The target is tetratricopeptide repeat protein 25 isoform X2 from Myrmicinae, and the sequence used may represent one domain of it.

Target sequence: MVHHPKGQSAVRRDSFIRNTLLVNEAIIHVKNGSYNKAIFLYNQALELNPNDKNALIARSKCHLLLGDPQKALDDAEAALRLNPKDSSKSKAVYCKAEALYHLGDFEMSLVYYYRGMRIRPEFGEFRLGVQKAKDAIRNVLRKN

The site is a mostly helical surface that mixes nonpolar side chains with long charged ones. An 83-residue minibinder lies against it with two helices.

Starting binder sequence: PPGRTLEQIRQRILRAARGVLRIFQRDRPDTKRAIPIVKRMIRRGDTVPGETLEDVLAKLQTLLAMIIQMEKELKVLIEEVKQ

Co-folded model of the target and the binder:
Amino acid sequence: MVHHPKGQSAVRRDSFIRNTLLVNEAIIHVKNGSYNKAIFLYNQALELNPNDKNALIARSKCHLLLGDPQKALDDAEAALRLNPKDSSKSKAVYCKAEALYHLGDFEMSLVYYYRGMRIRPEFGEFRLGVQKAKDAIRNVLRKN
Amino acid sequence: PPGRTLEQIRQRILRAARGVLRIFQRDRPDTKRAIPIVKRMIRRGDTVPGETLEDVLAKLQTLLAMIIQMEKELKVLIEEVKQ
Repeated sequence: MVHHPKGQSAVRRDSFIRNTLLVNEAIIHVKNGSYNKAIFLYNQALELNPNDKNALIARSKCHLLLGDPQKALDDAEAALRLNPKDSSKSKAVYCKAEALYHLGDFEMSLVYYYRGMRIRPEFGEFRLGVQKAKDAIRNVLRKN
Repeated sequence: PPGRTLEQIRQRILRAARGVLRIFQRDRPDTKRAIPIVKRMIRRGDTVPGETLEDVLAKLQTLLAMIIQMEKELKVLIEEVKQ
């Protein structure tokens, strides 16, 4: 009903606009290498819209670049629970695989690099991830 | 991961690699069968929303080649880990 002009729909549109502005500013800080500032803005955006799959993926990438793979994993998993479309799904899977690799869970990183290849076989970073996870597995088994 | 012995690590790796191998083995025949179907659709002049059938075919061919290679590599990894 279009003539219900005030109330929940108008409030949600304002929050959507504010979320979009915060995300757009965060992207600028990512491009400038200011990952802590970008995370601060993504935190605010995600308070307004907790189901913003792309903001979760972007924050996961920032956490990886700052060397916090556990927070990166948490964000990638949250994004995947929201059933993202193929493009966003491949990005979230990649963030998860990268996070698992840096946490030392090489067998699960390998699984998610392969799952990414099923979605996006032309994306060479999944293949590179498979190779580095296999090398890490071989190293663990050889040294023990 | 805490609490891992070498044998526990080995078994986790085998379970993970075998699981992925089964997924690719399941995907392979469906991917292989889709290729001639899409080729026939192209000859008929069929269209689908969002992309060309030629792009769909190229993606299927790339996916099949990847599946074949990954099955081969996973089998090698599984044998290496068992030793």

On the target, Leu110, Val111, Tyr114, Met117 and the loop residue Pro121 offer nonpolar surface, as do Ile137, Val140 and Leu141. The charged residues include Glu107, Arg115, Arg118, Arg127, Lys134 and Arg138. Throughout, residues numbered above 100 belong to the target and all others to the binder. All structures and changes in binding described here are computational predictions, not experimental observations. Each candidate is made from and compared with the working design, the best sequence up to that point.

Candidate 1 changes Ala16 to Ile and Leu74 to Tyr in the starting binder. Ala16, in the first helix, rests against target Glu107, and Leu74, in the second, against Tyr114. The predicted effect is strongly negative. The binder cannot be placed reliably on the target. Crowding by the larger side chains is plausible, but their contributions cannot be separated.

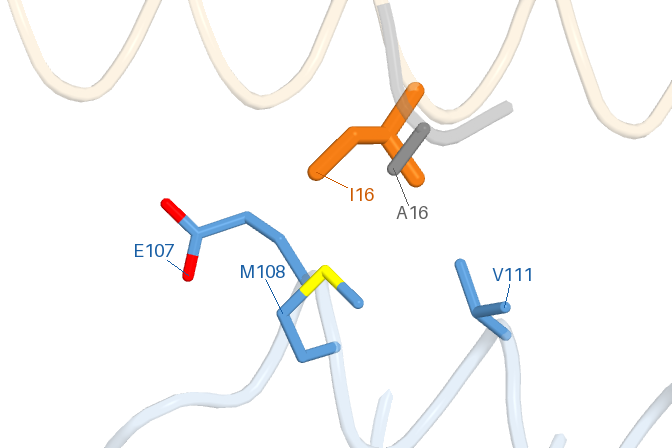
Binder Ala16 to Ile near target Glu107, Met108 and Val111, with the old side chain in gray, the new one in orange and target residues in blue. These views use one predicted model apiece and draw its polar contacts as dashes; some don't hold up in repeat predictions, and the text doesn't count them.

Candidate 2 changes only Leu74, the neighbor of target Tyr114, to Lys. This has a large negative predicted effect, and no dependable binding geometry emerges. A likely cause is the cost of burying a charge where leucine meets an aromatic ring.

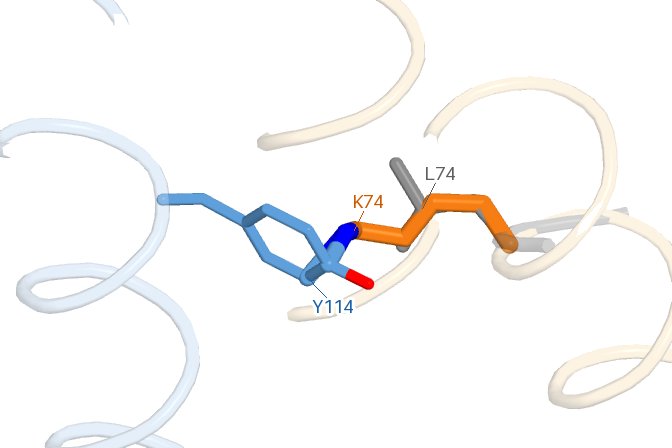
Binder Leu74 to Lys beside target Tyr114.

Candidate 3 changes Arg12 to His in the first helix, where the arginine forms salt bridges with target Asp105 and Glu107. The predicted effect is neutral, and the substitution is not kept. His12 hydrogen-bonds to Glu107 and touches Met108, while binder Arg4 takes up a salt bridge with Glu107. These interactions may compensate for the lost ones.

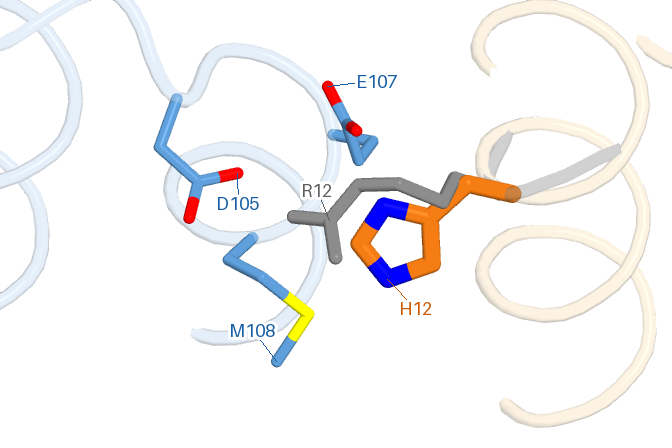
Binder Arg12 to His with target Asp105, Glu107 and Met108.

In candidate 4, Ile23, a first-helix residue lying against target Arg118, becomes Met. The predicted effect is positive, and this becomes the working design. Met23 keeps the same partner, while binder Phe24 loses its contact with Arg118. The contacts alone do not explain the gain, though a flexible, unbranched side chain may fit better along the arginine's hydrocarbon stem.

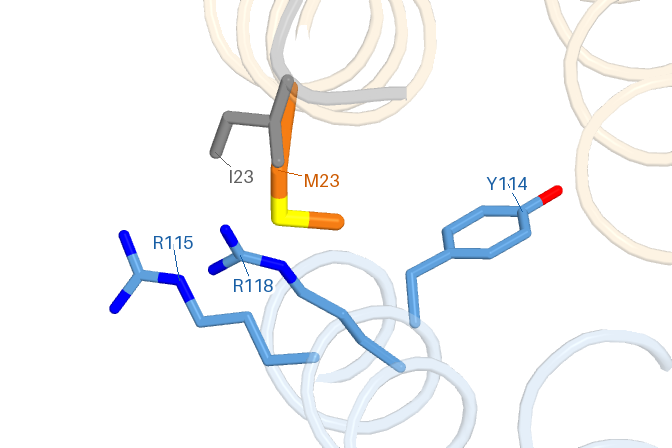
Binder Ile23 to Met with target Tyr114, Arg115 and Arg118.

Candidate 5 combines Leu63 to Ala with Leu77 to Val, both in the second helix. Leu63 sits against target Pro121, and Leu77 only grazes Leu110 and Lys134. Together they have a negative predicted effect. Val77 contacts Lys134, but Ala63 has no lasting partner on the target. Reduced nonpolar coverage and valine's weaker preference for helices could each contribute.

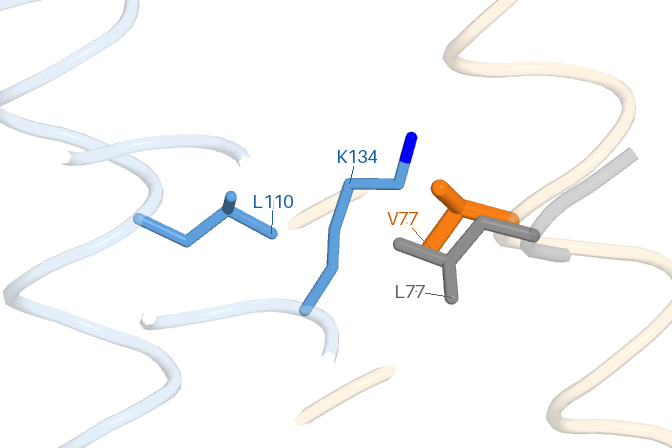
Binder Leu77 to Val with target Leu110 and Lys134.

Candidate 6 changes Phe24 to Pro and Leu74 to Tyr, at positions that meet target Tyr114 from different helices. The effect is predicted to be strongly negative. Pro24 still touches Tyr114, whereas Tyr74 leaves it and hydrogen-bonds to the backbone of Leu110. Proline probably strains the first helix, and tyrosine may be too large for the space leucine occupies.

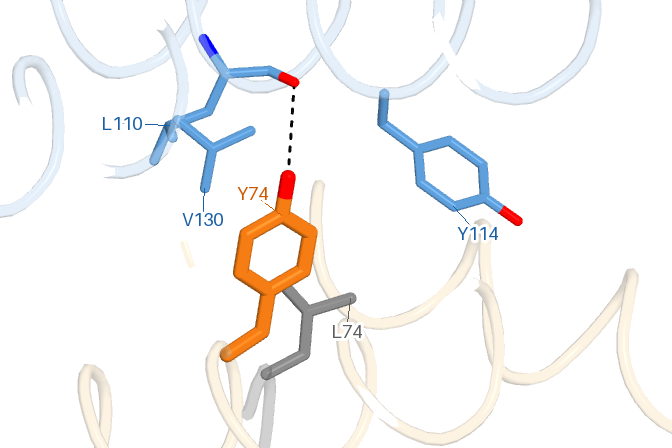
Binder Leu74 to Tyr with target Leu110, Tyr114 and Val130.

Candidate 7 pairs Met66 to Val with Leu74 to Phe. In the second helix, Met66 spans target Met117 and Pro121, and Leu74 meets Tyr114. A large negative effect is predicted. Val66 reaches only Met117, and Phe74 lies against Leu110 and Val130. Tyr114 loses binder Met70 and instead meets Met23 and Asp27, suggesting an unfavorable rearrangement around the ring.

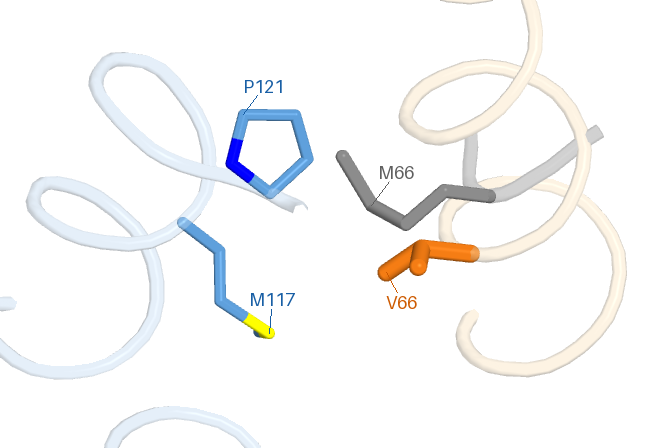
Binder Met66 to Val with target Met117 and Pro121.

Candidate 8 changes Leu6 to His and Val20 to Trp in the first helix. Leu6 contacts target Leu141 and Asn144, while Val20 nestles against Val111 and Tyr114. The predicted effect is strongly negative. With no reliable placement of the binder, the cause is uncertain, although tryptophan may well overfill the space available to valine.

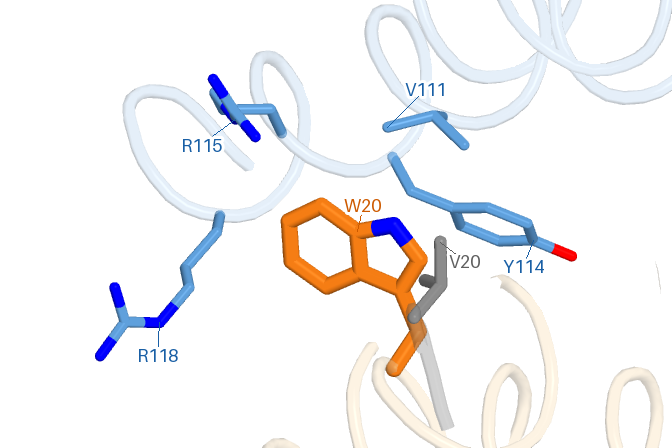
Binder Val20 to Trp with target Val111, Tyr114, Arg115 and Arg118.

Candidate 9 carries Leu6 to Ile and Phe24 to Leu. Beforehand, Leu6 touches target Leu141 and Asn144, and Phe24 touches Tyr114. For this pair the predicted effect is negative. Ile6 retains only Asn144, and Leu24 makes no persistent target contact. Both replacements are hydrophobic, so shape and reach appear to matter at one or both positions.

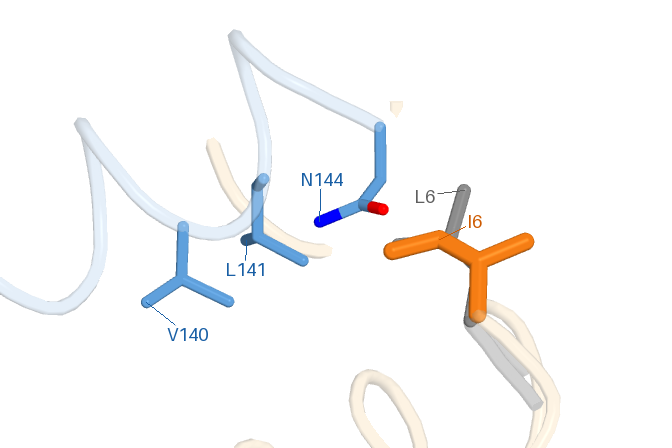
Binder Leu6 to Ile with target Val140, Leu141 and Asn144.

Candidate 10 changes Glu73 to Ala in the second helix, where the glutamate forms salt bridges with target Arg127 and Lys134. The substitution has a negative predicted effect. Ala73 merely brushes Tyr114 and Lys134. As this is the only substitution, loss of charge pairing with the basic patch is the likely explanation.

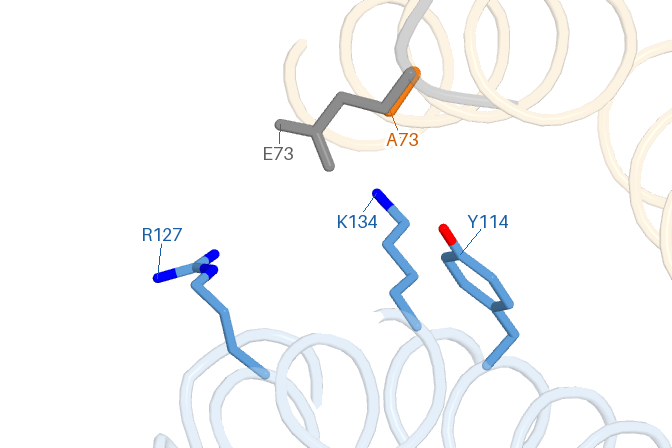
Binder Glu73 to Ala with target Tyr114, Arg127 and Lys134.

Candidate 11 changes Pro1 to Leu in the binder's N-terminal loop, where the proline has no stable contact with the target. Essentially no effect is predicted, and Pro1 stays. Leucine also finds no partner, presumably because the position lies too far from the site.

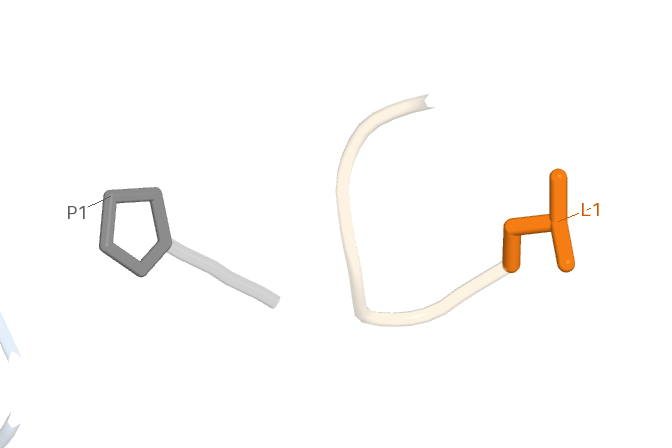
Binder Pro1 to Leu, with the old binder overlaid on the new pose and no target residue close enough to be drawn.

Candidate 12 combines Leu6 to Ser with Ala16 to Lys. Leu6 lies against target Leu141 and Asn144, and Ala16 against Glu107. The net predicted effect is neutral, and neither substitution is carried forward. Ser6 keeps only Asn144, but binder Arg10 now covers Leu141, and Lys16 extends across Glu107, Met108 and Val111. Gains and losses may cancel, and position 16 appears able to accommodate a long, flexible side chain.

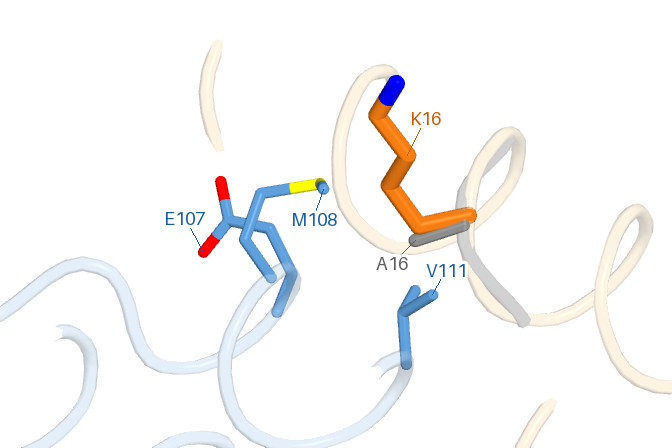
Binder Ala16 to Lys with target Glu107, Met108 and Val111.

In candidate 13, Met23, which rests on target Arg118, becomes Gln. Here the predicted effect is negative. Gln23 still contacts Arg118, and binder Phe24 regains that partner too. Since glutamine is similar in length but polar, the advantage of methionine probably combines flexible reach with nonpolar character.

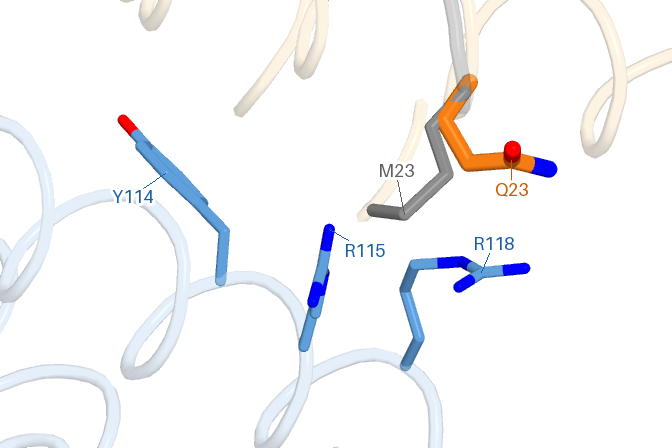
Binder Met23 to Gln with target Tyr114, Arg115 and Arg118.

Candidate 14 changes Asp27 to His in the first helix and Glu80 to Leu in the second. The original residues form salt bridges with target Arg118 and Arg138, respectively. A negative effect is predicted. Each replacement still touches its arginine but no longer pairs with the charge, which suggests that an acidic group is useful at one or both positions.

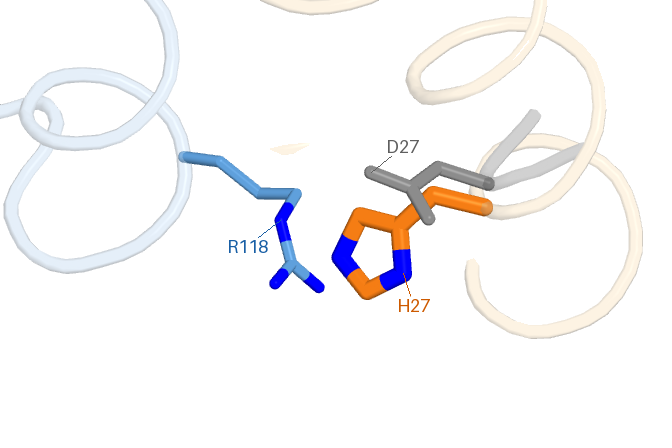
Binder Asp27 to His beside target Arg118.

Candidate 15 carries Asp27 to Pro and Met66 to Ile. Asp27 pairs with target Arg118, while Met66 covers Met117 and Pro121. The predicted effect is negative and large. Pro27 hardly reaches Arg118, Ile66 retains only Pro121, and the distant binder Leu6 loses Leu141. Helix distortion by proline may compound the loss of the salt bridge and of the Met117 contact.

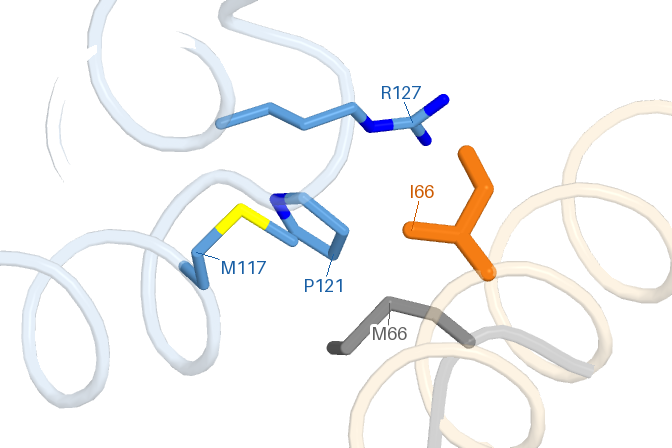
Binder Met66 to Ile with target Met117, Pro121 and Arg127.

Candidate 16 changes Arg4 to Glu and Leu77 to Phe. Arg4 is a loop residue without a regular target partner, and Leu77 lightly touches target Leu110 and Lys134. The pair has a positive predicted effect, and both substitutions enter the working design. Phe77 lies against Lys134 and Ile137, and binder Glu80 adds packing against Arg138, although the salt bridges from Arg12 to Asp105 and from Glu73 to Lys134 are lost. The ring plausibly fills space that leucine leaves open. Glu4 remains out of contact, but a longer-range electrostatic contribution cannot be excluded.

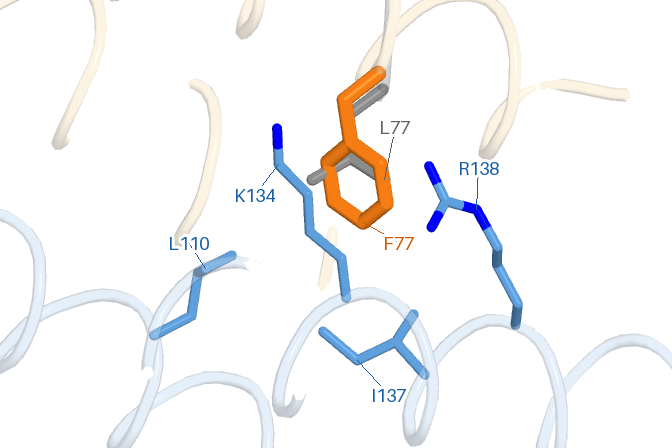
Binder Leu77 to Phe with target Leu110, Lys134, Ile137 and Arg138.

Candidate 17 combines Phe77 to Gly with Glu80 to Tyr. Phe77 covers target Lys134 and Ile137, and Glu80 lies along Arg138 in a salt bridge. The effect is predicted to be negative. Gly77 no longer engages the target, and Tyr80 touches Arg138 without pairing with its charge. Lost packing, the missing salt bridge and glycine's tendency to loosen helices may all play a part.

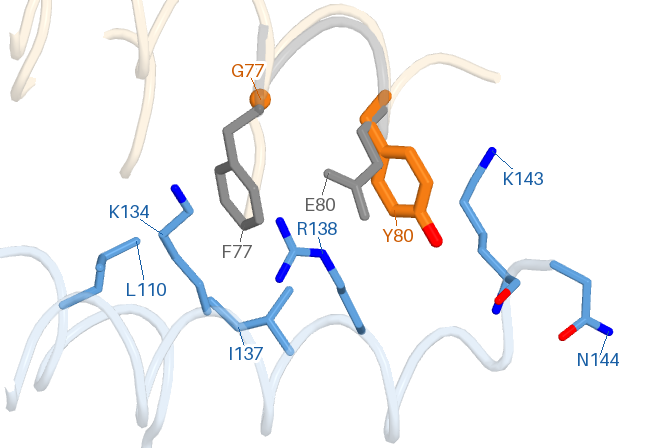
Binder Phe77 to Gly and Glu80 to Tyr with target residues including Lys134, Ile137 and Arg138.

Candidate 18 changes Leu74 to Phe and Phe77 to His. Leu74 abuts target Tyr114, and Phe77 abuts Lys134 and Ile137. The predicted effect is strongly negative. His77 keeps the same partners, but Phe74 turns to Leu110 and Val130, and binder Met70 loses Tyr114. The resemblance to candidate 7 points to a ring at position 74 as the likely problem, although Phe74 is never tested alone.

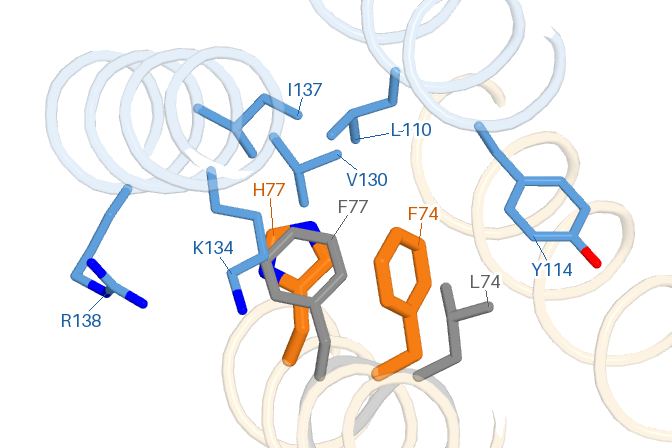
Binder Leu74 to Phe and Phe77 to His with target residues including Leu110, Tyr114, Val130, Lys134 and Ile137.

The best design overall is candidate 16, which differs from the start by Arg4 to Glu, Ile23 to Met and Leu77 to Phe. Their combined predicted effect is strongly positive, and the interface is modelled with confidence.

Final binder sequence: PPGETLEQIRQRILRAARGVLRMFQRDRPDTKRAIPIVKRMIRRGDTVPGETLEDVLAKLQTLLAMIIQMEKELKVFIEEVKQ

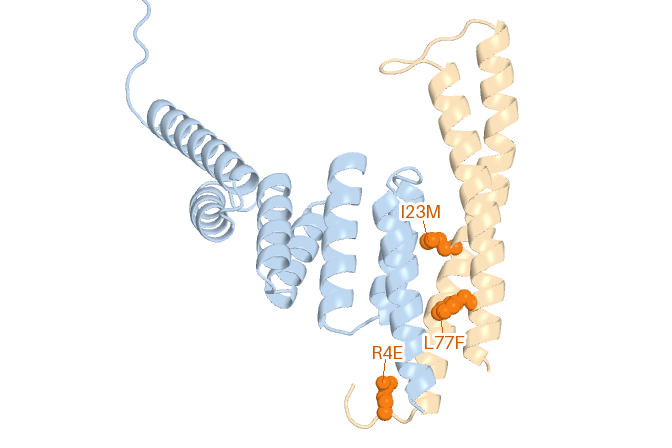
The final complex, with the target in pale blue, the binder in pale orange and the side chains that differ from the start as orange spheres.

The predictions favor a binder that surrounds target Tyr114 with closely fitted nonpolar side chains, here Val20, Phe24, Met70 and Leu74. Leucine is preferred at position 74, where every candidate bearing lysine or an aromatic residue fares much worse. At position 23, methionine suits the stems of target Arg115 and Arg118 and outranks both isoleucine and glutamine. Evidence from paired substitutions also supports Phe77 against target Lys134 and Ile137, and the long Met66 across Met117 and Pro121.

Around this core, the predictions favor acidic residues facing the target's arginines: Glu73 opposite Arg127 and, less directly established, Asp27 opposite Arg118 and Glu80 opposite Arg138. Binder positions 1 and 12 tolerate the substitutions tried, as do positions 6 and 16 when changed together to serine and lysine. The features to avoid, several seen only in combination, are charge or aromatic bulk at position 74, a very large residue at 20, proline within the first helix, shortened side chains at the nonpolar contacts of 24, 63, 66 and 77, and removal of the acidic partners.